Mutating a nanobody against a bacterial CinA family protein

The starting design is a nanobody that rests all three of its binding loops, CDR1, CDR2 and CDR3, on a bacterial CinA family protein. No experiments stand behind the structures or binding outcomes here; all are computed predictions.

Target sequence: MENTLGRLLIQKSLTIAVAESCTGGLIGHMITSVPGSSGYFMGGIISYSNQAKCGLLGVLPDTLRQYGAVSSKTAEEMAKGVREKFNTNIGVSVTGIAGPDGGSIEKPVGTVFMGIAADDKLLSLKYLFKGTREQVKQQAAEAAIENIRRYLNGDTFIPGI

Starting design: QVQLQESGGGLEQPGGSLRLSCATSGVTKNTHAIGWYRQAPGKQRELVATFPLPNYEEYADFVEGRFTISRDNAKNTVYLQMNGLRPEDTAVYYCHAERRRVLSDSGDNYWGQGTQVTVSS

This is the structural model for those sequences.
């Protein structure tokens, strides 16, 4: 999947950057496993605290107060922020609750938001992944990579909630 | 706003060398392809060399290893080192940038005014 994304990014001459929270760097790890990925992957930020989201990615304090770190708005602002910080064609973000703790009725463990910033568009996707902490992180990273591939091909995204 | 300004063209003998420069503004290596095209009298504009992505170079087949594209990011300048010049390299050389769009088949294309390279026989 990350090999296929890399070929597509080269074919289209597009660059990406990633903003990670709950995935902890796993998206960047998977992308950089592809030889030559430095040609289209400009880097990323692991914004694991609210201070990092604000200070490094420009997430608004009001967004965090009103919607929380795991939200559509935060995911969108993270994606926009990382795109601007690395000056790339595409910015991608994930923020969520990998567990085993930290869930609520409204946002149970496994809740993950994903943001995409490209051209003049800014959008987010919401998922509820099942499993252990490590399985949630893995599913979130895989979904992020697959959804960028789908985005570039004009395909529909992985169904979410 | 993207601006591209070429320099370094001129008259040269076969086998000689020239270095073309393109001063850029509004162009970033991460979002724009940047490189060189040429147009000889009566011919269509054709690719010479480009950076489609930051660490990738592409050359037209006719270059045959004689030209080298390079960049100095601190000076916002792209170069074309032309060695082993031949009369058929005579053309106007254009700096070109393209800002690619993610969801569109067409990007934004920008051209310099061109610099004349003439190789006498």
């Amino acid at each position: 999947m990350e090999n296929t994304l890399g070929r597509l990014l080269i074919q289209k001459s597009l660059t990406i950057a990633v903003a990670e929270s709950c995935t902890g760097g796993l998206i960047g790890h998977m992308i950089t496993s592809v030889p030559g990925s430095s040609g289209y992957f400009m880097g990323g930020i692991i914004s694991y605290s609210n201070q990092a989201k604000c200070g490094l990615l420009g997430v608004l304090p009001d967004t965090l107060r009103q919607y929380g770190a795991v939200s559509s708005k935060t995911a969108e602002e993270m994606a926009k922020g990382v795109r601007e910080k690395f000056n790339t064609n595409i910015g991608v973000s994930v923020t969520g609750i990998a567990g085993p703790d930290g869930g609520s009725i409204e946002k149970p463990v496994g809740t993950v938001f994903m943001g995409i910033a490209a051209d003049d568009k800014l959008l987010s996707l919401k998922y509820l992944f099942k499993g252990t902490r490590e399985q949630v992180k893995q599913q979130a990273a895989e979904a992020a990579i697959e959804n960028i591939r789908r985005y570039l091909n004009g395909d529909t995204f992985i169904p979410g909630i | 706003q993207v601006q591209l300004q070429e320099s370094g063209g001129g008259l040269e003998q076969p086998g000689g060398s020239l270095r073309l420069s393109c001063a850029t503004s509004g162009v970033t290596k991460n979002t724009h392809a940047i490189g060189w095209y040429r147009q000889a009298p009566g011919k269509q504009r054709e690719l010479v060399a480009t950076f489609p992505l930051p660490n990738y170079e592409e050359y037209a087949d006719f270059v045959e290893g004689r030209f080298t594209i390079s960049r100095d990011n601190a000076k916002n300048t792209v170069y074309l080192q032309m060695n082993g010049l031949r009369p058929e390299d005579t053309a106007v050389y254009y700096c070109h940038a393209e800002r690619r769009r993610v969801l569109s088949d067409s990007g934004d294309n920008y051209w310099g005014q061109g610099t004349q390279v003439t190789v006498s026989s």

Numbering is sequential along each chain, with no antibody scheme. In CDR1, binder Asn30 hydrogen-bonds to target Thr15 and Phe86. In CDR2, binder Leu53 and Tyr56 lie against target Ile10. In CDR3, binder Val102 sits in a largely hydrophobic patch formed by target Leu14, Ile90 and Tyr151. All mutations are in the binder, and each candidate is compared with the working design, the best so far.

What do p.Asn55Tyr, p.Tyr56Arg and p.Arg101Ile do to affinity for the target?

Prediction: They reduce it sharply. Asn55 and Arg101 only graze the target, but Tyr56 lies against target Ile10 and Gly39 and hydrogen-bonds to the Gly36 backbone. A flexible, charged arginine may replace that ring poorly, though the candidate has no reliable pose to confirm it.

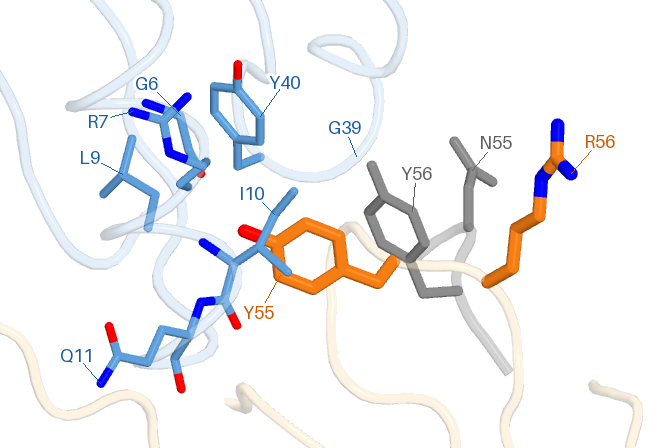
p.Asn55Tyr and p.Tyr56Arg laid onto the earlier pose, with old side chains gray, new ones orange and target residues, including Ile10 and Gly39, blue. Only one of the repeated predictions is pictured each time, with dashes for its possible hydrogen bonds; the description keeps to bonds found in a majority of the models.

Compared with the working design, does the version with p.Pro52Tyr, p.Arg101Tyr and p.Val102Phe bind better?

Prediction: No, binding declines steeply. Pro52 and Arg101 make little contact, whereas Val102 nestles among target Leu14, Asn89, Ile90, Ala118 and Tyr151. Phenylalanine is also hydrophobic but may be too large for that space. No dependable placement emerges.

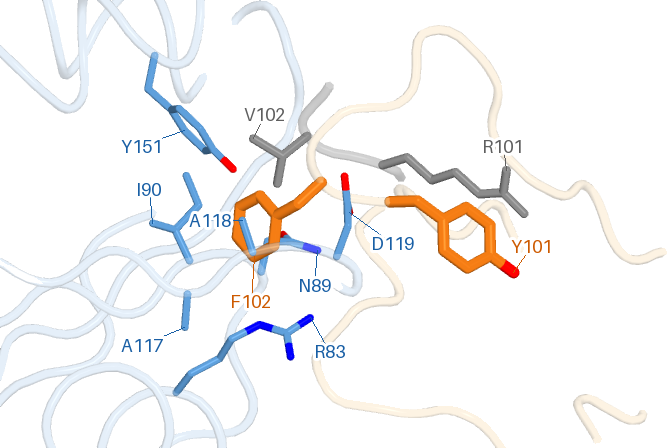
p.Val102Phe and p.Arg101Tyr laid onto the earlier pose, near target Ile90, Asp119 and Tyr151.

Would p.Thr28Asn, p.Asn30Tyr and p.Asn55Gly be expected to raise or lower binding?

Prediction: Lower it, most likely by a lot. Thr28 and Asn55 are peripheral, while Asn30 touches target Met42 and hydrogen-bonds to Thr15 and the Phe86 backbone. Losing its small amide is a plausible cause, although the new contacts are uncertain.

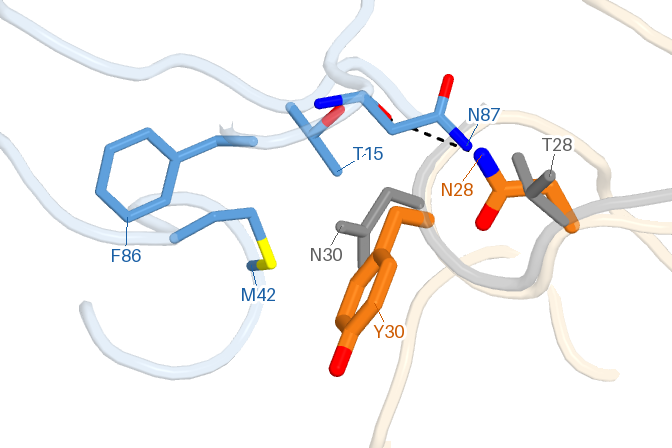
p.Asn30Tyr and p.Thr28Asn beside target Thr15, Met42, Phe86 and Asn87.

Judge the candidate with p.Thr31Leu, p.Pro54Leu and p.Leu103Glu: does binding drop?

Prediction: Yes, it drops heavily. In the working design, Thr31 meets target Thr88 and Asn89, Pro54 meets target Met42, and Leu103 meets target Lys121 and Tyr151. The candidate cannot be placed reliably. The leucines may crowd their sites, and glutamate may be repelled by target Asp119.

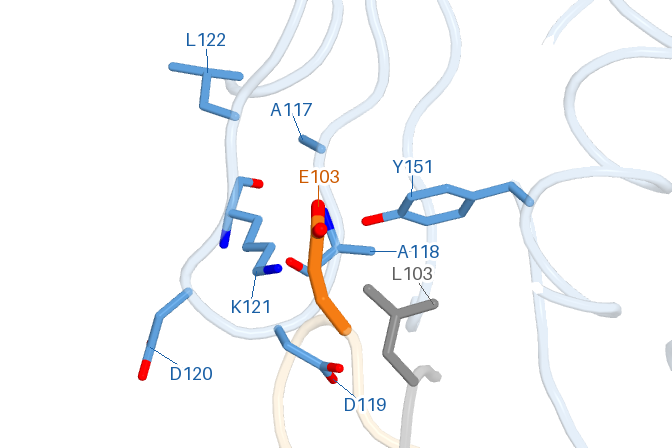
p.Leu103Glu laid onto the earlier pose, near target Asp119, Lys121 and Tyr151.

Do p.Pro52Glu, p.Arg100Lys and p.Leu103Phe impair binding?

Prediction: Yes, severely. Arg100 rests on target Ser13, which binder Pro52 only brushes. Lysine preserves the charge at 100 and phenylalanine the hydrophobicity at 103, so altered shape or lost proline rigidity may matter. Without a trustworthy pose, the cause stays open.

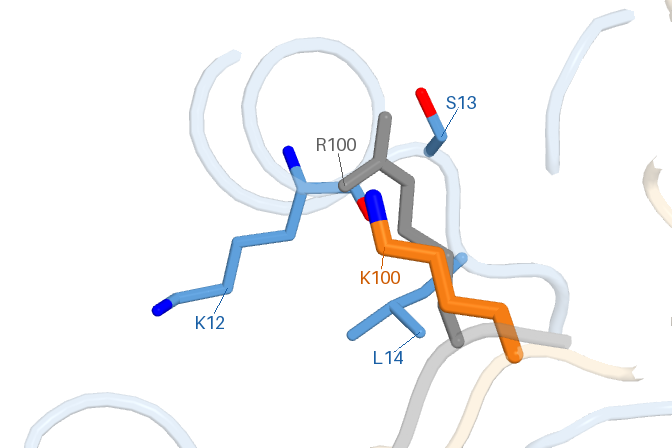
p.Arg100Lys beside target Lys12, Ser13 and Leu14.

How do p.Thr31Val and p.Leu53Phe affect affinity?

Prediction: They reduce it. Valine removes a hydroxyl beside the target's polar Thr88 and Asn89, and phenylalanine puts a rigid ring where leucine fits against target Ile10, Ser13 and Leu14. Either could be unfavorable, and the new arrangement is unresolved.

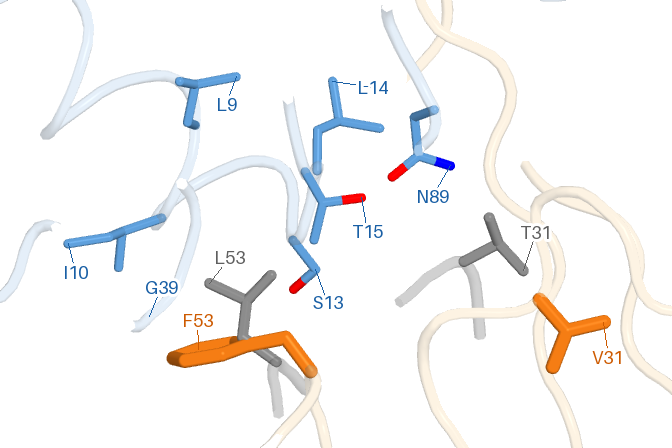
p.Leu53Phe and p.Thr31Val with target Ile10, Ser13, Leu14 and Asn89.

Does the version carrying p.Asn30Arg, p.Leu53Ile and p.Tyr56Ile improve on the working design?

Prediction: No, binding declines greatly. The mutations disturb Asn30's hydrogen-bonding site and both binder residues covering target Ile10, leaving no credible pose. Isoleucine branches closer to the backbone than leucine and lacks tyrosine's hydroxyl, so hydrophobicity alone may not suffice.

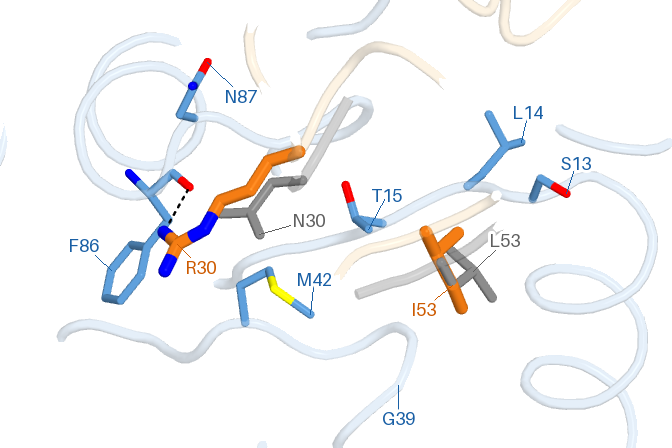
p.Asn30Arg and p.Leu53Ile with target Leu14, Thr15, Met42 and Phe86.

Are p.Thr31Tyr, p.Leu53Tyr and p.Arg101Tyr likely to raise or lower binding?

Prediction: Lower it substantially. Thr31 already touches target Thr88 and Asn89, and Leu53 touches target Ile10 and Leu14, so large rings may have no room. Crowding is only an inference, since the candidate's placement is uncertain.

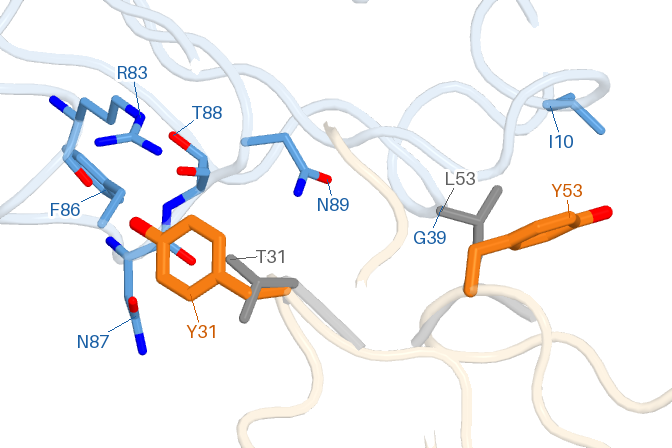
p.Leu53Tyr and p.Thr31Tyr laid onto the earlier pose, near target Ile10, Thr88 and Asn89.

Consider p.Thr31Ser with p.Leu103Arg: does binding drop?

Prediction: No, it climbs sharply, and both mutations enter the working design. Where threonine simply leaned on the target, Ser31 makes a backbone-to-backbone hydrogen bond with target Asn87 and a backbone hydrogen bond to Asn89. Shedding a methyl group may let CDR1 settle closer.

Arg103 keeps the backbone bond to target Asp119 and the contact with Tyr151, but leaves Lys121. Its positive charge may suit the target's acidic Asp119 and Asp120. Elsewhere, Tyr56 loses its bond to target Gly36, and Val102 its contact with target Asn89. Neither mutation is tested alone, so the credit belongs to the pair.

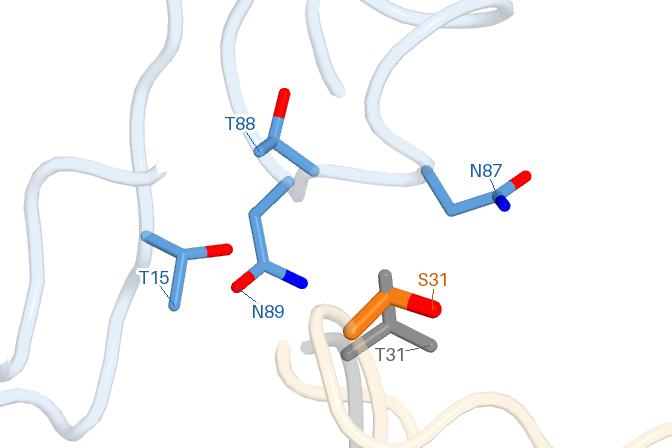
p.Thr31Ser with target Thr15, Asn87, Thr88 and Asn89.

Do p.Lys29Leu and p.Arg101Lys impair binding?

Prediction: No, binding is left about the same, and neither is carried forward. Binder position 29 has no lasting target contact with either side chain. Lys101 keeps the positive charge but only skims target Asp119, where arginine lay against it. Ser31 also loses its backbone bond with target Asn87, at little apparent cost.

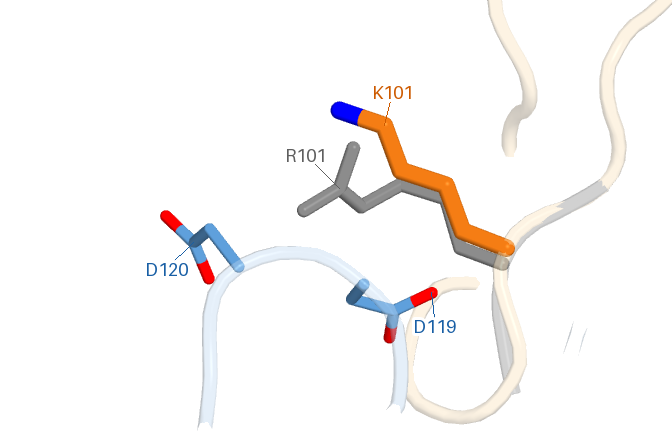
p.Arg101Lys beside target Asp119 and Asp120.

What happens to affinity with p.Asn30Tyr, p.Ser31Ala and p.Arg100Pro?

Prediction: It falls steeply. Ala31 retains the backbone bonds to target Asn87 and Asn89, and Pro100 still touches target Ser13. Tyr30 holds on to target Thr15 and Met42 but loses the Phe86 hydrogen bond and the Asn87 contact. That loss may explain the result, though proline could also strain CDR3.

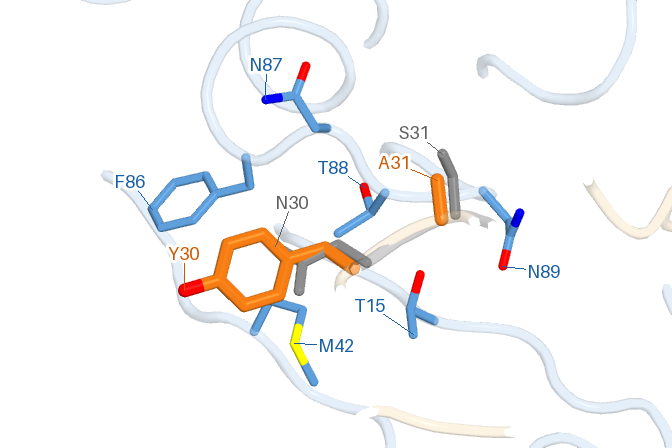
p.Asn30Tyr and p.Ser31Ala with target Thr15, Met42, Phe86, Asn87 and Asn89.

Is binding improved in the version with p.Leu53Tyr, p.Arg100Asn and p.Arg103Met?

Prediction: No, it declines markedly. Tyrosine may overfill leucine's place against target Ile10 and Leu14, while CDR3 gives up the arginines touching target Ser13 and Tyr151. There is no convincing pose to separate these effects.

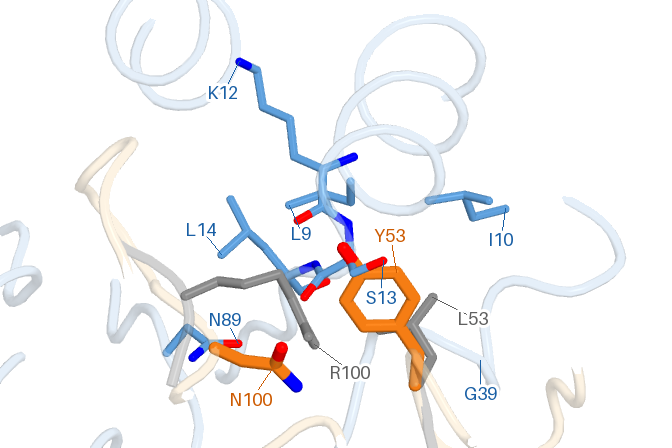
p.Leu53Tyr and p.Arg100Asn laid onto the earlier pose, near target Ile10, Ser13 and Leu14.

Would p.Asn30Val and p.Val102Asn raise or lower binding?

Prediction: Lower it, most likely by a wide margin. Valine's side chain cannot hydrogen-bond to the target's Phe86 backbone, and asparagine brings a polar amide among target Leu14, Ile90 and Tyr151. Each site probably receives unsuitable chemistry, though the resulting contacts are unknown.

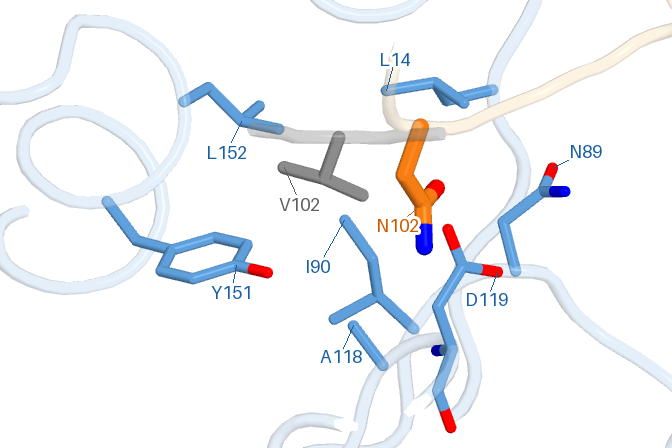
p.Val102Asn among target Leu14, Ile90, Asp119 and Tyr151.

Judge p.Asn30Leu with p.Tyr56Ser: does binding drop?

Prediction: Yes, it drops a long way. Leucine is close to asparagine in size but lacks an amide to offer target Phe86. Serine is probably too short to cover target Ile10 and Gly39 as Tyr56 does. The candidate finds no clear seat.

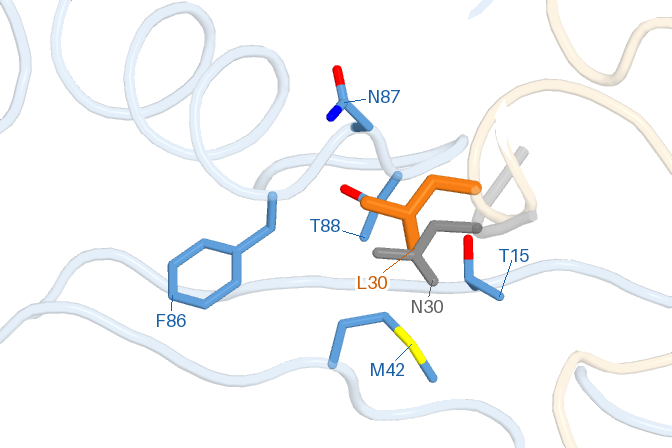
p.Asn30Leu laid onto the earlier pose, near target Thr15, Met42 and Phe86.

Is binding impaired by p.Arg99Val and p.Arg100Gln?

Prediction: Yes, badly. Arg99 sits near the like-charged target Arg83, so removing it might seem helpful, and Arg100 rests only on target Ser13. Yet no reliable pose remains. These contacts do not explain so large a loss.

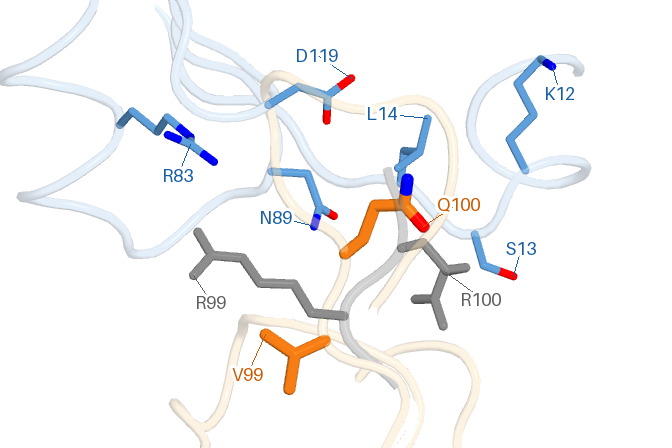
p.Arg100Gln and p.Arg99Val laid onto the earlier pose, near target Ser13 and Arg83.

What do p.Arg99Pro and p.Arg103Tyr do to affinity?

Prediction: They reduce it greatly. Any relief from removing the charge near target Arg83 is again outweighed, and the placement is doubtful. Proline may distort CDR3, or tyrosine may fit less well than arginine beside target Asp119 and Tyr151.

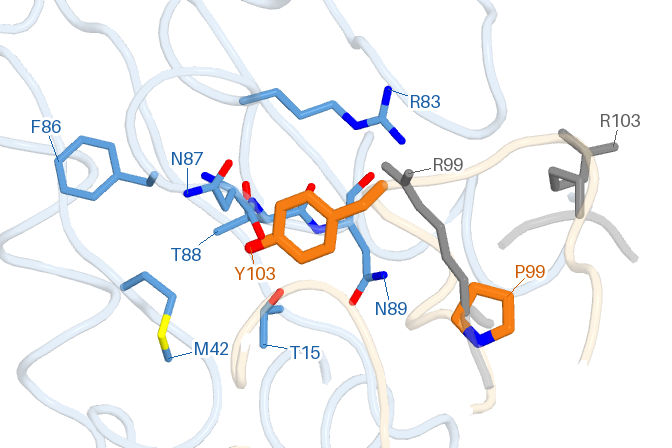
p.Arg103Tyr and p.Arg99Pro laid onto the earlier pose, with target Arg83, Asn87 and Asn89.

Compared with the working design, does the version with p.Thr28Tyr, p.His32Tyr and p.Arg101Lys bind better?

Prediction: Yes, binding improves, and all three mutations are kept. Tyr28 lies against target Asn87 as threonine did, Lys101 meets target Asp119 as arginine did, and binder position 32 still has no steady contact. The contacts therefore offer no clear explanation. Because p.Arg101Lys also appears in a neutral candidate, the tyrosines seem the likelier contributors, perhaps through broader packing or support for CDR1.

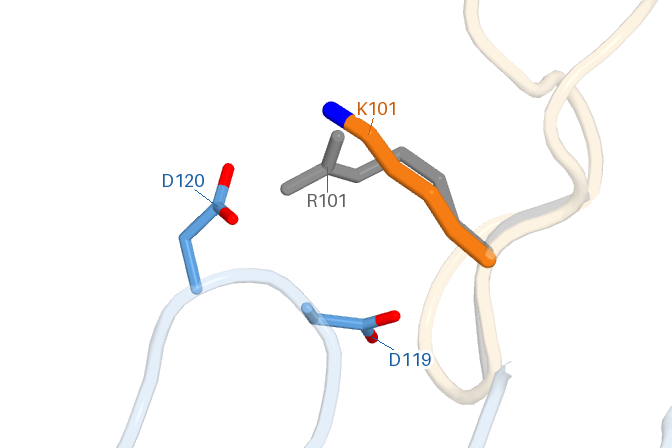
p.Arg101Lys with target Asp119 and Asp120.

Should p.Tyr28His, p.Tyr56His and p.Arg100Leu be expected to raise or lower binding?

Prediction: Lower it considerably. Smaller, more polar rings replace the tyrosines on target Asn87 and Gly39, and a hydrophobic side chain replaces arginine beside target Ser13. Poorer surface matching is possible, but the pose is too uncertain to tell.

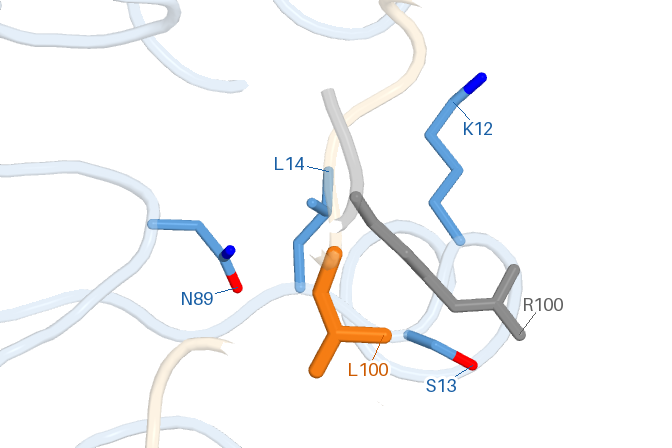
p.Arg100Leu laid onto the earlier pose, near target Lys12, Ser13 and Leu14.

The best design overall carries p.Thr28Tyr, p.Thr31Ser, p.His32Tyr, p.Arg101Lys and p.Leu103Arg. It is predicted to bind far better than the starting design, with moderate confidence in its modelled interface.

Final design: QVQLQESGGGLEQPGGSLRLSCATSGVYKNSYAIGWYRQAPGKQRELVATFPLPNYEEYADFVEGRFTISRDNAKNTVYLQMNGLRPEDTAVYYCHAERRKVRSDSGDNYWGQGTQVTVSS

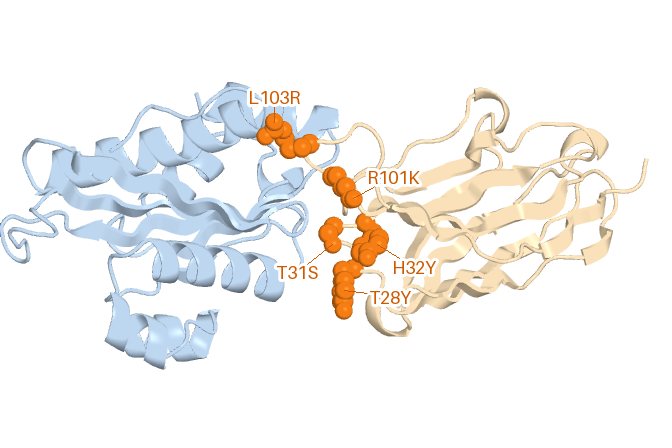
The whole final complex, with the target pale blue, the binder pale orange and side chains that differ from the start as orange spheres.

What does this target want from a binder?

Mutations always come in groups here, so preferences at single positions are inferences. In CDR1, the predictions favor compact residues that hydrogen-bond to the target's stretch from Phe86 to Asn89: asparagine at binder position 30 and serine at 31. Tyrosines at 28 and 32 are accommodated and may help. In CDR2, they favor keeping Leu53 against target Ile10 and Leu14, Pro54 against target Met42, and Tyr56 against target Gly39.

In CDR3, the predictions favor a small hydrophobic valine at 102, backbone hydrogen bonds from 102 and 103 to target Asp119, and positive neighbors: arginine at 99, 100 and 103, and lysine or arginine at 101. They argue against replacing Asn30 or Tyr56, putting bulky residues at 31, placing aromatic rings at 53, 102 or 103, making 102 polar or 103 acidic, and removing Arg99 merely because it lies near a like charge.